# Reshaping a minibinder for formate dehydrogenase subunit gamma

The starting design is a 93-residue minibinder that rests three helices against formate dehydrogenase subunit gamma from Limnobacter.

Target sequence: MNSHLKLSNQQVIDGLLAQFQNTPGGLLPLLHAVQDTLGFIPPESVDHIADGFNRSRAEVHGVITYYHHFRMSPPGRHLIQVCRGEACQACGSEALLAEMEGALGCKSHDTSADGNYTLEAAYCLGLCSVSPAVQVDDRLIGRANVDRVREVLNHMEGKQ

Starting design: GEAEEVMKIYNEAKEKIEDEELKKLFEKYQDYITDTAYFYVRNKEVLKELSDEEIKKIFKKRAERHEGKHDLKELFKVLEAVSPVFIEKLRNQ

Helix 1 covers the target's Phe20, Pro24, Gly25 and Pro29. Helix 2 runs from that patch past target Tyr67 to Leu140 and Val130, while helix 3 reaches target Tyr66. All structures and binding outcomes here are predictions, with no experimental measurements behind them.

## Step 1: threonine 34 to tyrosine, glutamate 49 to aspartate, arginine 62 to methionine

Binder Thr34 hydrogen-bonds to the target's Gly25 backbone and touches Leu28 and Pro29. Binder Glu49 and Arg62 form salt bridges with target Arg143 and Asp138. What does replacing all three do?

Prediction: The variant comes out behind, with no reliable pose. Disrupted salt bridges may contribute.

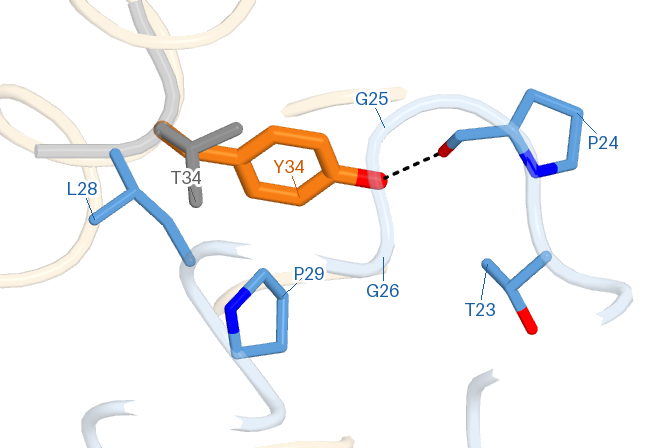
Threonine 34 to tyrosine, with the old side chain gray, the new one orange, and target residues including Gly25 and Pro29 blue. Only one of the repeated predictions is pictured each time, with dashes for its possible hydrogen bonds; the text follows the consensus of the predictions, so the two can differ.

## Step 2: tyrosine 32 to phenylalanine, threonine 34 to serine, arginine 65 to lysine

Binder Tyr32 hydrogen-bonds through its backbone to target Tyr67, Thr34 bonds to target Gly25, and Arg65 grazes target Tyr66. Do these conservative substitutions matter?

Prediction: They are predicted to be harmless, but are not kept. Both hydrogen bonds survive, probably because serine retains a hydroxyl and position 32 uses its backbone.

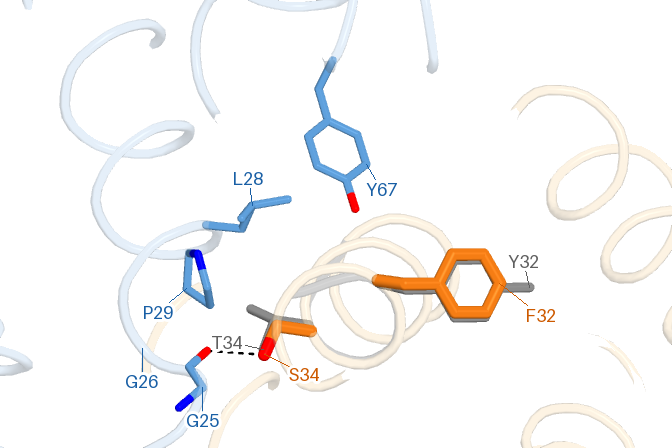
Threonine 34 to serine and tyrosine 32 to phenylalanine, near target Gly25 and Tyr67.

## Step 3: alanine 3 to isoleucine, glutamine 30 to methionine, valine 46 to alanine

Binder Ala3 touches target Phe20, Gln30 hydrogen-bonds to target Gly25, and Val46 rests on target Leu140. How does a different set of nonpolar side chains fare?

Prediction: A weaker binder is expected, and its placement is uncertain. Losing glutamine's amide or valine's bulk could be responsible.

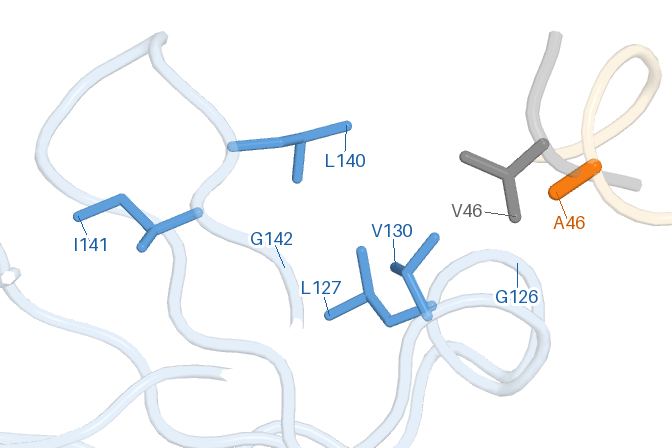
Valine 46 to alanine, near target Val130 and Leu140.

## Step 4: tyrosine 10 to arginine, aspartate 35 to alanine, phenylalanine 39 to isoleucine

Binder Tyr10 covers target Pro24 and Gly25, Asp35 hydrogen-bonds to target His69, and Phe39 meets target Leu140. What follows from exchanging two rings and a carboxylate?

Prediction: The combination is predicted to be harmful, and no dependable pose emerges. Lost ring packing or hydrogen bonding may be the cause.

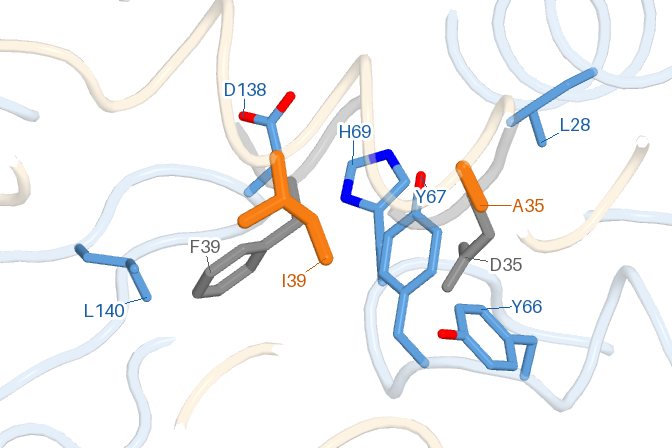
Aspartate 35 to alanine and phenylalanine 39 to isoleucine, near target His69 and Leu140.

## Step 5: tyrosine 32 to phenylalanine, glutamate 49 to aspartate

Binder Tyr32 bonds to target Tyr67, while Glu49 touches target Val130 and pairs with target Arg143. Does trimming each side chain register?

Prediction: This pair comes out behind, without a settled pose. Since Phe32 is tolerated in step 2, suspicion falls on aspartate, which may be too short for the salt bridge.

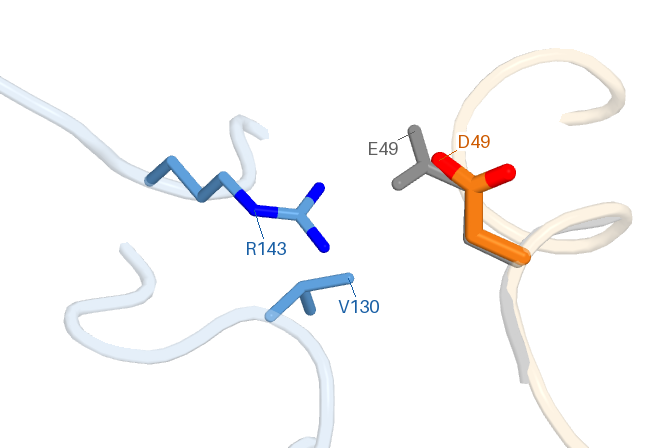
Glutamate 49 to aspartate, near target Val130 and Arg143.

## Step 6: alanine 3 to methionine, glutamate 4 to lysine

Binder Ala3 sits against target Phe20, and Glu4 has no consistent partner. What do a longer side chain and a reversed charge bring?

Prediction: The variant comes out ahead and becomes the best design so far, carrying both substitutions forward. Met3 still touches target Phe20, Lys4 remains unpartnered, and some contacts elsewhere disappear, so the contacts do not explain the gain.

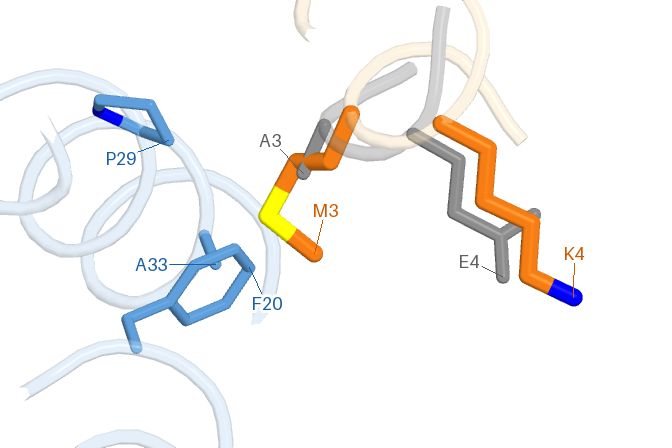
Alanine 3 to methionine and glutamate 4 to lysine, with target Phe20, Pro29 and Ala33.

## Step 7: glutamine 30 to valine, tyrosine 32 to phenylalanine, lysine 57 to arginine

Binder Gln30 now only brushes target Pro24 and Gly25, Tyr32 skims target Tyr67, and Lys57 makes no lasting contact. How much do these positions count?

Prediction: Expected binding is about level, and the substitutions are set aside. Val30 meets target Gly25 and the Phe32 backbone bonds to target Tyr67, without evident benefit.

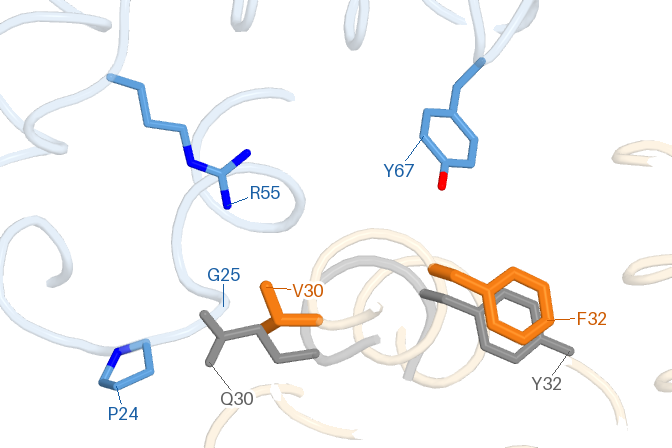
Glutamine 30 to valine and tyrosine 32 to phenylalanine, near target Gly25 and Tyr67.

## Step 8: glutamate 2 to valine, tyrosine 32 to valine, lysine 69 to arginine

Binder Glu2 pairs with target Arg139 but lies near the target's like-charged Asp36. Binder Tyr32 grazes target Tyr67, and Lys69 leans on target Tyr66. Which way does the balance tip?

Prediction: A much weaker binder is expected, with no trustworthy pose. The lost salt bridge and valine's poor fit to helices are possible reasons.

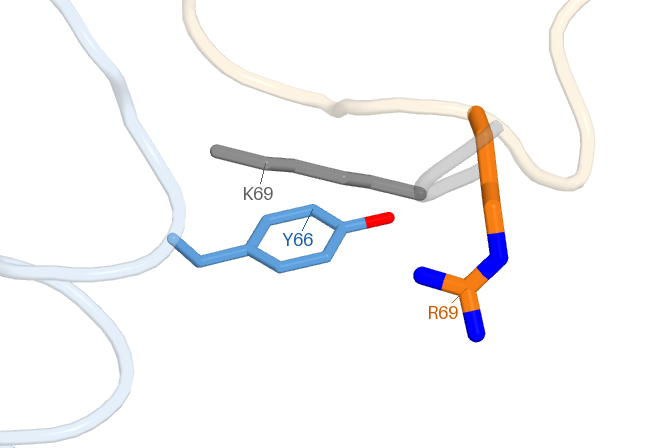
Lysine 69 to arginine, beside target Tyr66.

## Step 9: leucine 47 to alanine, leucine 50 to serine, lysine 61 to arginine

Binder Leu50 nestles against target Leu127 and Val130, while Leu47 and Lys61 lightly touch target Leu140 and Cys124. What happens when both leucines shrink and the lysine grows?

Prediction: The variant falls far behind and cannot be placed reliably. Removing hydrophobic bulk may undermine the interface or the binder's own fold.

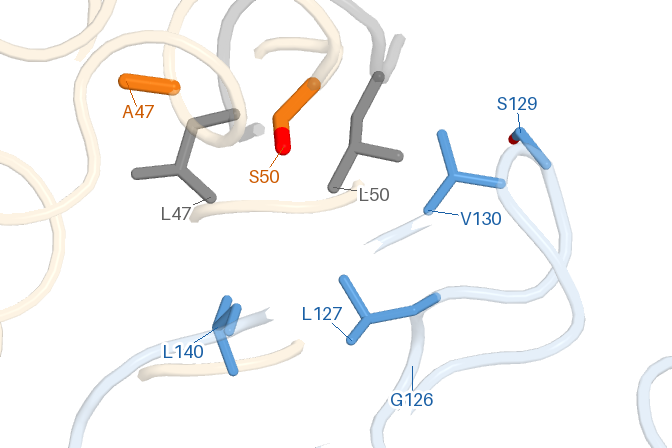
Leucine 50 to serine and leucine 47 to alanine, overlaid on the earlier pose near target Leu127, Val130 and Leu140.

## Step 10: glutamine 30 to tyrosine, arginine 42 to tryptophan, leucine 50 to asparagine

Binder Gln30 skims target Gly25, Arg42 forms a salt bridge with target Asp36, and Leu50 contacts target Leu127 and Val130. Do two rings and an amide suit these sites?

Prediction: They are predicted to be harmful together, leaving the pose unresolved. Plausibly, tryptophan forfeits the charge pair and asparagine is too polar for its patch.

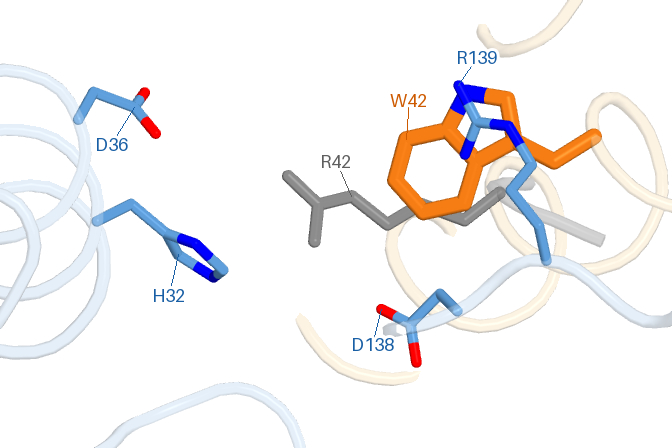
Arginine 42 to tryptophan, near target Asp36 and Arg139.

## Step 11: methionine 3 to alanine, arginine 65 to lysine, histidine 66 to glycine

Binder Met3 touches target Phe20, and Arg65 brushes target Tyr66. Binder His66 hydrogen-bonds to that tyrosine and also meets target Tyr67. What do smaller residues change?

Prediction: The outcome is roughly even, and nothing is kept. Ala3 still reaches target Phe20, while Gly66 hardly contacts target Tyr66. New contacts between binder Tyr32 and target Tyr67 may compensate.

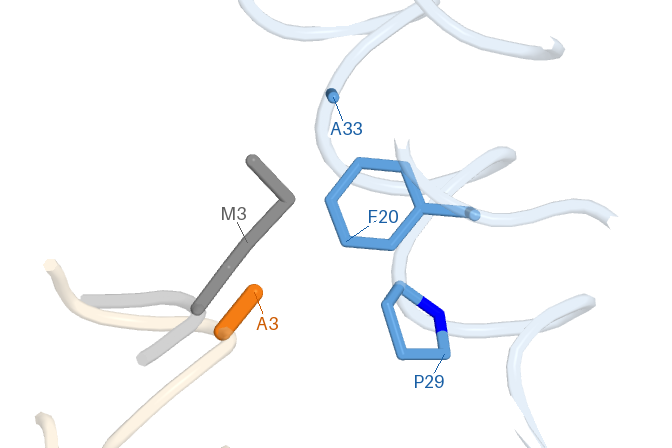
Methionine 3 to alanine, near target Phe20 and Pro29.

## Step 12: threonine 34 to serine, histidine 70 to methionine

Binder Thr34 rests on target Pro29, and His70 just reaches target Tyr66. How does this pairing fare?

Prediction: It comes out behind, although Ser34 hydrogen-bonds to the target's Gly25 backbone and Met70 settles against target Tyr66. These contacts do not account for the loss. Serine is tolerated in step 2, which tentatively points to position 70.

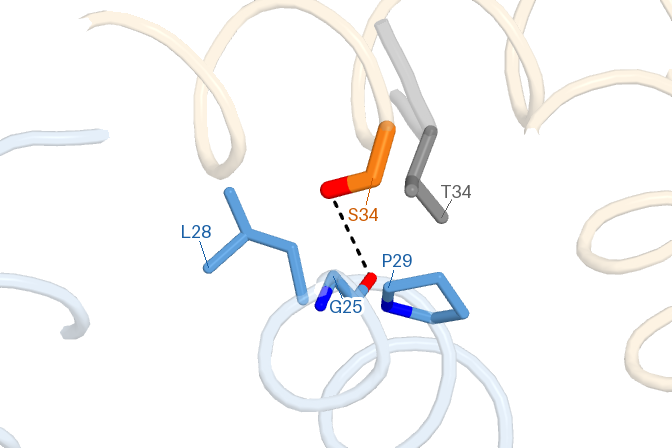
Threonine 34 to serine, near target Gly25 and Pro29.

## Step 13: threonine 34 to tyrosine, aspartate 35 to serine, lysine 69 to arginine

Binder Thr34 contacts target Pro29, Asp35 lies against target Leu28 and Tyr67, and Lys69 meets target Tyr66. What does redistributing their bulk do?

Prediction: The result is expected to be a weaker binder. Tyr34 keeps the proline contact, but Ser35 only grazes target His32 and Arg69 scarcely reaches target Tyr66, suggesting that looser packing contributes.

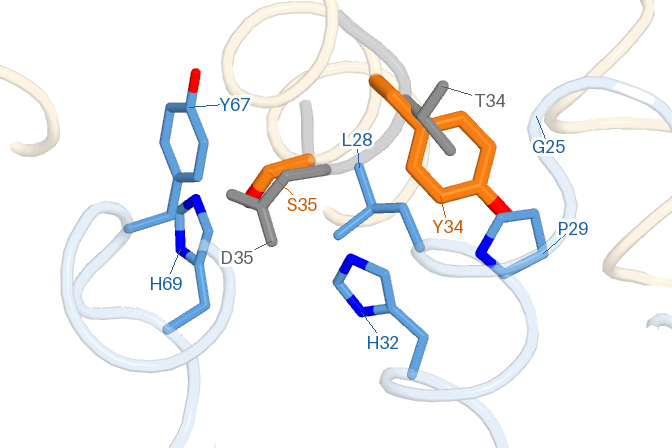
Threonine 34 to tyrosine and aspartate 35 to serine, near target Pro29, His32 and Tyr67.

## Step 14: tyrosine 10 to phenylalanine, threonine 34 to serine, valine 46 to lysine

Binder Tyr10 brushes target Pro24, Thr34 touches target Pro29, and Val46 sits on target Leu140. What comes of two small trims and a new charge?

Prediction: The variant comes out far ahead, and all three substitutions join the best design so far. Phe10 covers target Pro24 and Gly25, Ser34 hydrogen-bonds to the target's Gly25 backbone, and Lys46 skims target Leu125 to Leu127.

The pose shifts: helix 1 gains contacts with target Gly25 and Pro29, while helix 2 gives up contacts with target Asp138 to Leu140. A closer fit around the prolines may explain the gain, though no substitution can be credited alone.

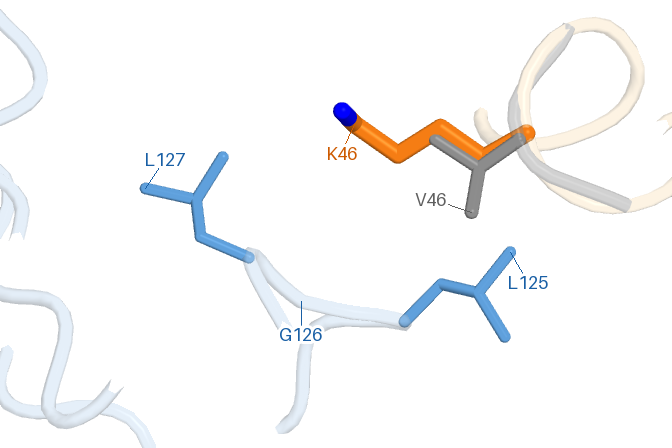
Valine 46 to lysine near target Leu125, Gly126 and Leu127, with the old binder overlaid on the new pose.

## Step 15: aspartate 35 to phenylalanine, phenylalanine 39 to alanine, arginine 65 to isoleucine

Binder Asp35 now hydrogen-bonds to target His32 and His69, Phe39 grazes target Leu125, and Arg65 lies on target Tyr123. How does a wholly nonpolar trio compare?

Prediction: It is predicted to be very harmful and is dropped. Ala39 and Ile65 touch the same partners, and Phe35 meets target Tyr67 and His69. Its ring cannot replace the carboxylate's hydrogen bonds, a likely cost.

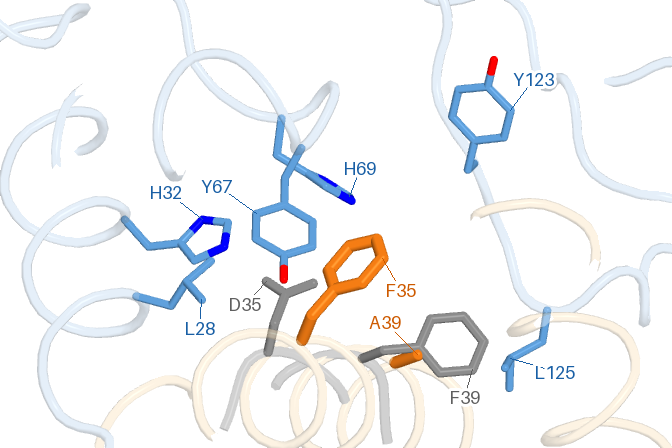
Aspartate 35 to phenylalanine and phenylalanine 39 to alanine, near target His32, His69 and Leu125.

## The final design

The best design overall comes from step 14, with Met3, Lys4, Phe10, Ser34 and Lys46. It is expected to be a much stronger binder than the start, and its modelled interface is moderately confident.

Final design: GEMKEVMKIFNEAKEKIEDEELKKLFEKYQDYISDTAYFYVRNKEKLKELSDEEIKKIFKKRAERHEGKHDLKELFKVLEAVSPVFIEKLRNQ

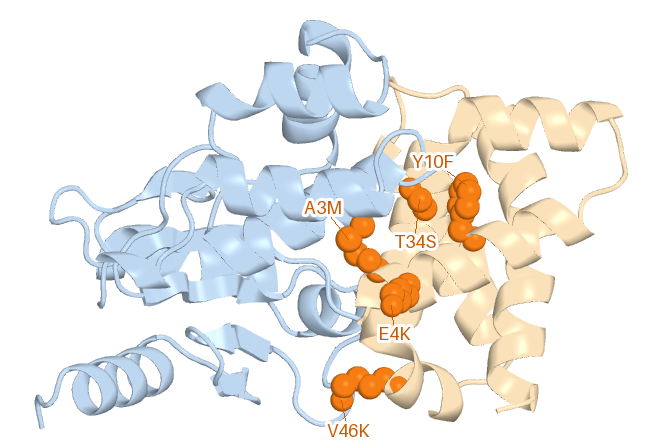
The final complex, with the target pale blue, the binder pale orange and the substituted side chains as orange spheres.

## What this target wants

The predictions favor nonpolar side chains at binder positions 3, 6, 7 and 10, covering target Phe20, Pro24, Gly25 and Pro29. Beside them, a small hydroxyl-bearing residue at 34 reaches the target's Gly25 backbone, although serine's value depends on its companions.

The favored polar contacts join binder Asp35 to target His32 and His69, Asp31 to target Arg55, and Arg42 to target Asp36. Binder His66 and Lys69 meet target Tyr66, though the histidine appears replaceable.

The predictions disfavor combinations that remove Asp35, shorten Glu49, make Leu50 polar, or put tyrosine at 34 or arginine at 69. Each of these binder substitutions comes with others, so its individual cost remains an inference.